The nanobody covered a largely helical surface of a winged helix-turn-helix transcriptional regulator from Pirellulales, spanning an acidic patch, a neighbouring hydrophobic patch and a helix end leading into a loop. All structures and effects described here came from prediction, and real binding may differ.

Target: MSEEAAGKETDLGRWEERARLLRTIAQPIRLMILESLCEGPQCVADINALIAIPQPHLSQHIAALREAKLIACHVNGSLRCYYILKPTLVRRLIRLLSAEHAERERDRAAVIREARRRRESRGPKPGSANRTGG

Starting nanobody: QVQLVESGGGLVQAEGSLRLSCLVSGDISGFGIMGWYRQAPGKQREFVARIFSSGFKNYADSVRGRFTISKDNSKKTLYLQMGSLQPEDTAVYYCRLILGDEYWGQGTQVTVSS

Numbering is sequential along each chain and follows no antibody scheme. In the starting model, binder CDR1 lay along target S98 and E100, CDR2 covered A49 and L50, and CDR3 reached C38, E39, R95 and S98. Each variant edited the binder and was compared with the parent sequence, the best design up to that point.

The F56R change was predicted to hurt binding severely. In CDR2, F56 had rested against target A49 and L50, whereas the variant could not be placed reliably. A flexible, charged side chain was probably a poor substitute for a ring on this nonpolar patch.

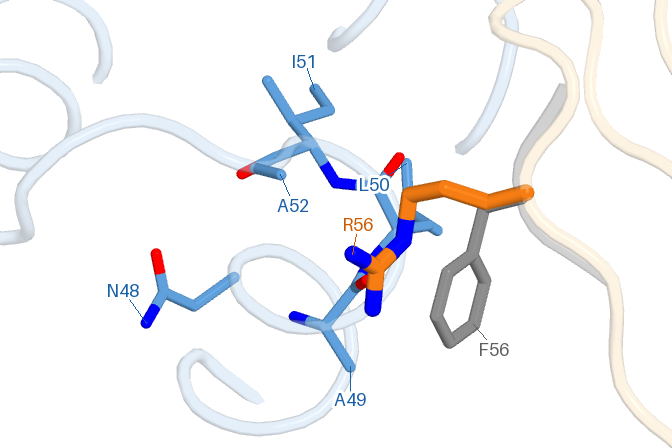
F56R laid onto the parent's pose near target A49 and L50, with the old side chain gray, the new one orange and target residues blue. Each close-up shows one of several predicted models, with close polar atoms joined by dashes; the text goes by what most predictions agree on, which may be fewer bonds.

With S29R, predicted binding went down. S29 in CDR1 had hydrogen-bonded to the backbone of target S98 through both its main chain and its hydroxyl. The variant's placement was uncertain, perhaps because arginine was too long for such a close approach.

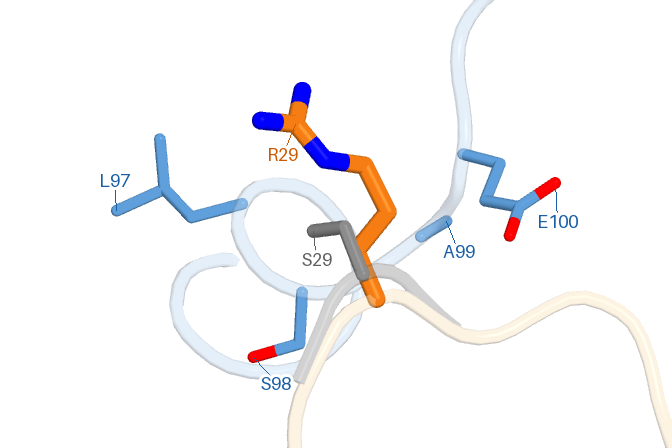
S29R beside target L97, S98, A99 and E100.

Compared with the parent sequence, G32Y was computed to be much weaker. G32 in CDR1 had only grazed target E35, and no dependable binding mode emerged with tyrosine, whose ring may have found no room.

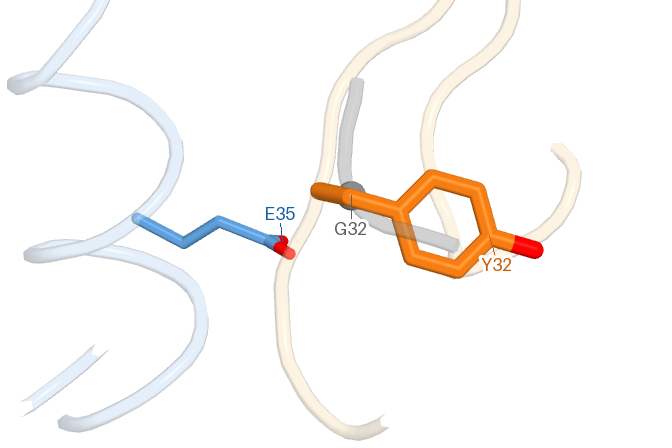
G32Y laid onto the parent's pose near target E35.

L99I was a predicted gain for binding and was carried forward. Both side chains lay against target S98 from CDR3, so the contacts did not explain the difference. Isoleucine's branching close to the main chain may have steadied the loop.

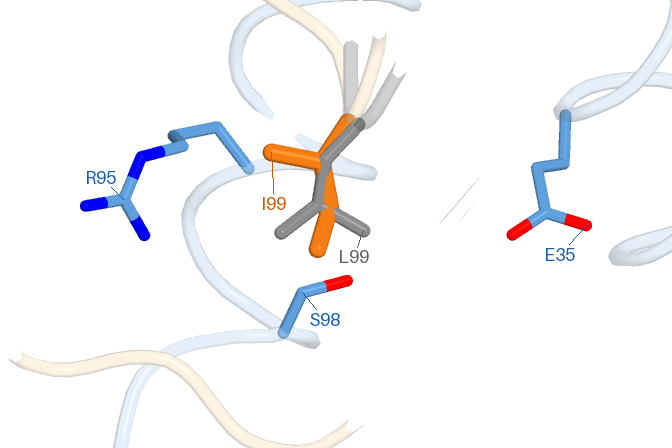
L99I with target E35, R95 and S98.

At the same position, I99S sharply lowered modelled binding. Isoleucine had covered target S98, but serine left the complex poorly defined, suggesting that this contact needed nonpolar bulk.

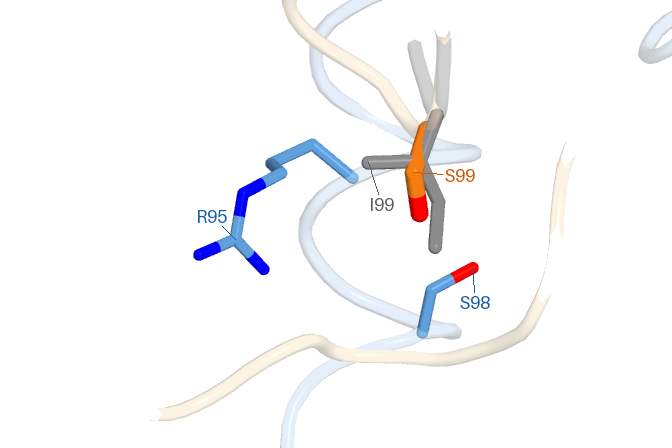
I99S laid onto the parent's pose near target R95 and S98.

The G32S change was expected to hurt binding badly. Serine replaced the glycine beside target E35, and no credible pose was found. Since a small side chain fared as poorly as a large one, the position may have required glycine's minimal size or its backbone freedom.

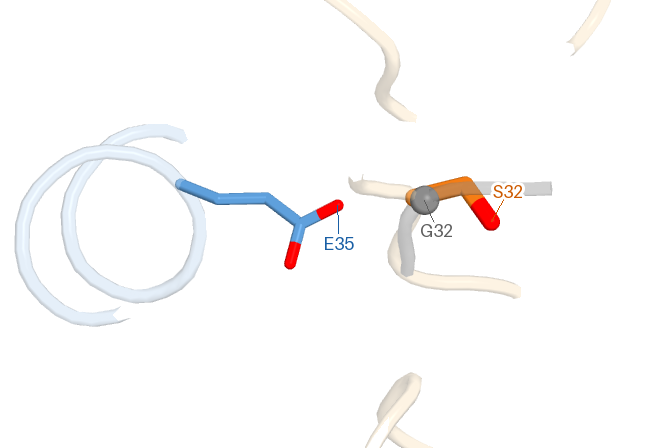
G32S laid onto the parent's pose near target E35.

With F56Y, predicted binding stayed put, and the parent sequence was retained. Tyrosine met target A49 and L50 just as phenylalanine had. Together with F56R, this suggested that the ring mattered and an added hydroxyl made little difference.

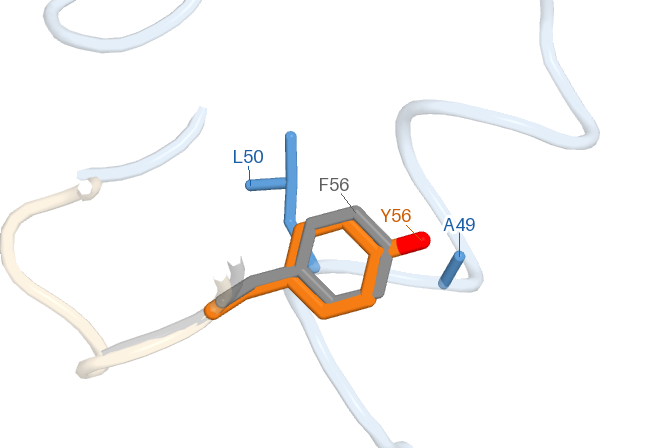
F56Y against target A49 and L50.

I98Q was computed to bind more strongly than the parent sequence, which it replaced. In CDR3, isoleucine had leaned on target C38 and E39, whereas glutamine hydrogen-bonded to E39 and the backbone of E35. Its amide probably suited this acidic patch better than a hydrocarbon did. Binder I99 also gained packing and a main-chain hydrogen bond with target R95, although binder I33 and R50 lost packing against target S36 and E39, respectively.

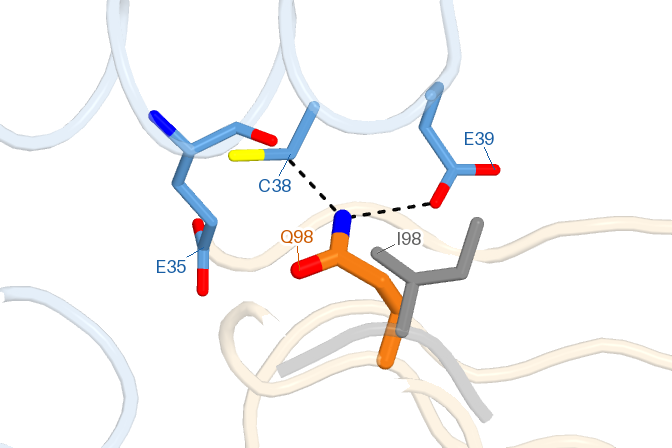
I98Q with target E35, C38 and E39.

R96H was a large predicted loss for binding. R96 in CDR3 had formed a salt bridge with target E39, while the shorter, mostly uncharged histidine made no lasting contact. Binder Q98 also traded both hydrogen bonds for packing against target C38 and E39, so the effect appeared to spread beyond one ion pair.

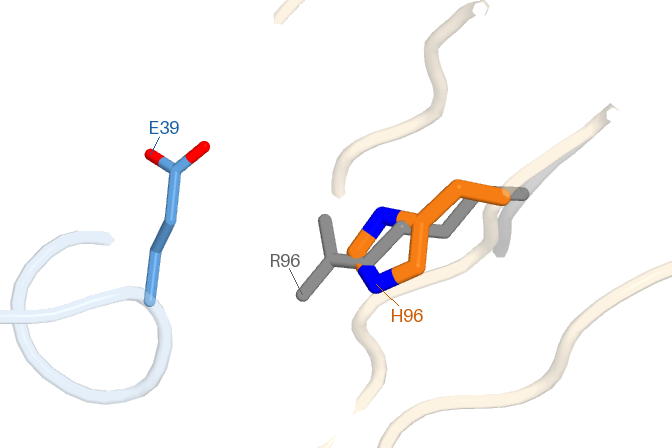
R96H near target E39.

D27Q+I33F greatly lowered modelled binding. In CDR1, D27 had shared a main-chain hydrogen bond with target E100, and I33 had sat against target E35 and E39. The variant had no trustworthy pose. Phenylalanine may have crowded the helix, but neither edit was tested alone.

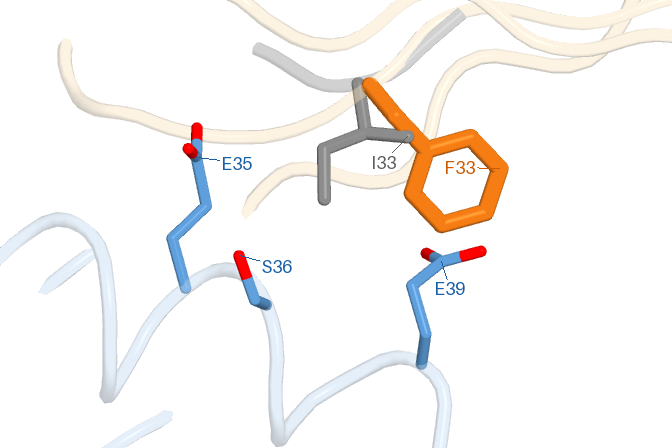
I33F laid onto the parent's pose near target E35, S36 and E39.

The D27I change was predicted to be neutral for binding and was not kept. Isoleucine only brushed target S98, A99 and E100, but the main-chain hydrogen bonds each shifted by one binder residue: G26 took over from D27 at target E100, and I28 from S29 at target S98. This slippage apparently made aspartate dispensable.

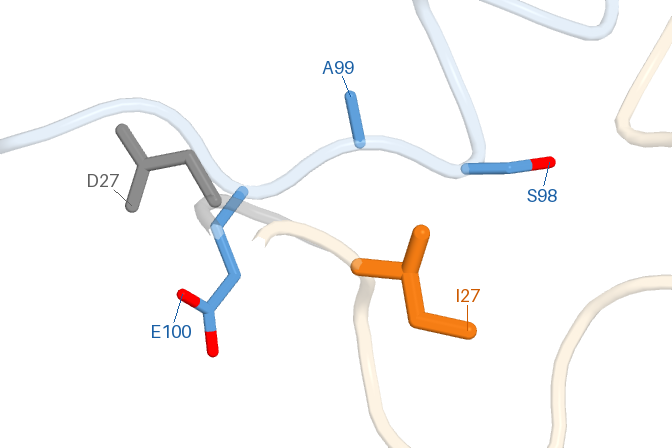
D27I by target S98, A99 and E100, with the old binder laid onto the new pose.

With I28T+Y103H, predicted binding went down steeply. I28 in CDR1 had lightly touched target S98, A99 and E100, and Y103 in CDR3 had hydrogen-bonded to target R95. The variant's position was unresolved. Threonine may have supported CDR1 less well, or histidine fallen short of the arginine, but the effects could not be separated.

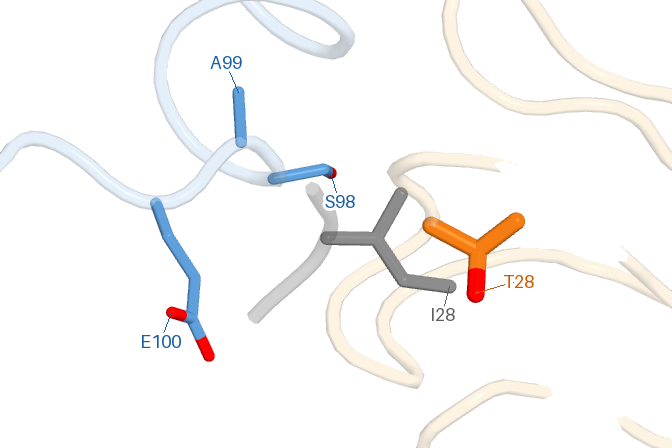
I28T near target S98, A99 and E100.

Against the parent sequence, S29G+I99F was computed to be far weaker. S29 had paired with the main chain of target S98, while I99 had contacted target R95 and S98. No reliable complex was obtained. Glycine could have loosened CDR1, or phenylalanine could have been too bulky against the helix.

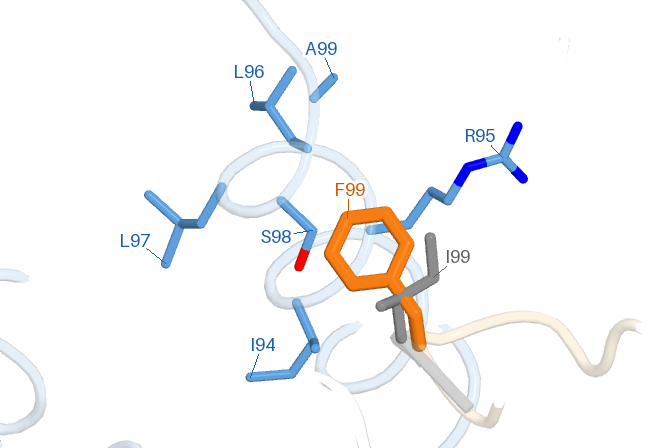
I99F laid onto the parent's pose along target I94 to A99, including R95 and S98.

R96K was a major loss for predicted binding. Lysine preserved the salt bridge with target E39, and binder D27 gained one with target R95, yet binder Q98 again lost its hydrogen bonds to target E35 and E39. Positive charge alone was therefore insufficient. As histidine had caused the same disruption, arginine's guanidinium group may have helped to position the glutamine.

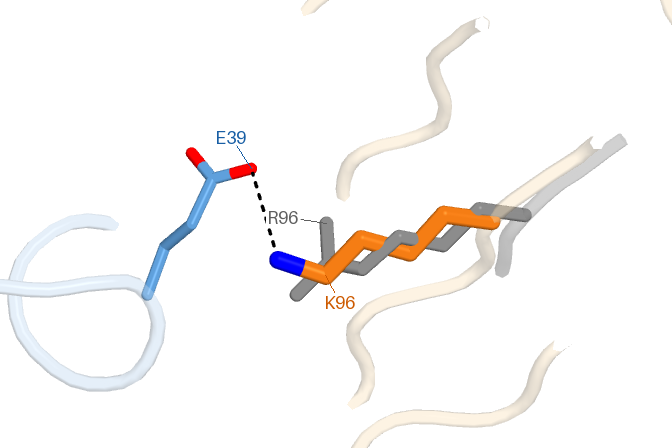
R96K beside target E39.

F31L+S54N raised modelled binding and was carried forward. Neither residue at CDR1 position 31 made a persistent target contact. In CDR2, N54 kept serine's hydrogen bond to the backbone of target L50 and also reached target M32, while binder S29 recovered a hydrogen bond to the backbone of target S98. The added M32 contact may have helped, but so might an indirect effect of leucine, and neither edit was isolated.

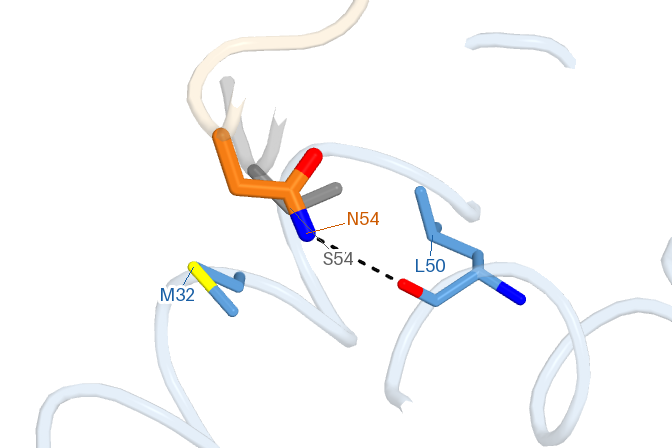
S54N with target M32 and L50.

This last variant was the best overall. It carried F31L+S54N+I98Q+L99I, had a confidently modelled interface and was predicted to bind far better than the starting nanobody.

Final nanobody: QVQLVESGGGLVQAEGSLRLSCLVSGDISGLGIMGWYRQAPGKQREFVARIFSNGFKNYADSVRGRFTISKDNSKKTLYLQMGSLQPEDTAVYYCRLQIGDEYWGQGTQVTVSS

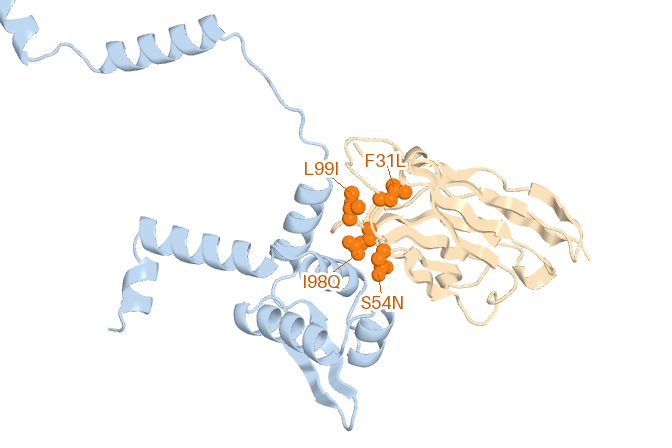
The final complex, with the target pale blue, the binder pale orange and side chains that differ from the start as orange spheres.

At the target's acidic E35 and E39, the predictions favored arginine at binder position 96 and glutamine at 98, alongside the untested polar contacts of binder R50 and S53. Over target A49 and L50 they favored an aromatic ring at binder 56, next to binder F52. Against target R95 and S98 they favored isoleucine at binder 99, while CDR1 paired with the main chain of target S98 and E100, with serine preferred to arginine at binder 29 and latitude at 27. Binder L31 and N54 were supported only as a pair. The changes to avoid were replacing binder G32, exchanging R96 even for lysine, putting arginine at 56 and shrinking 99 to serine.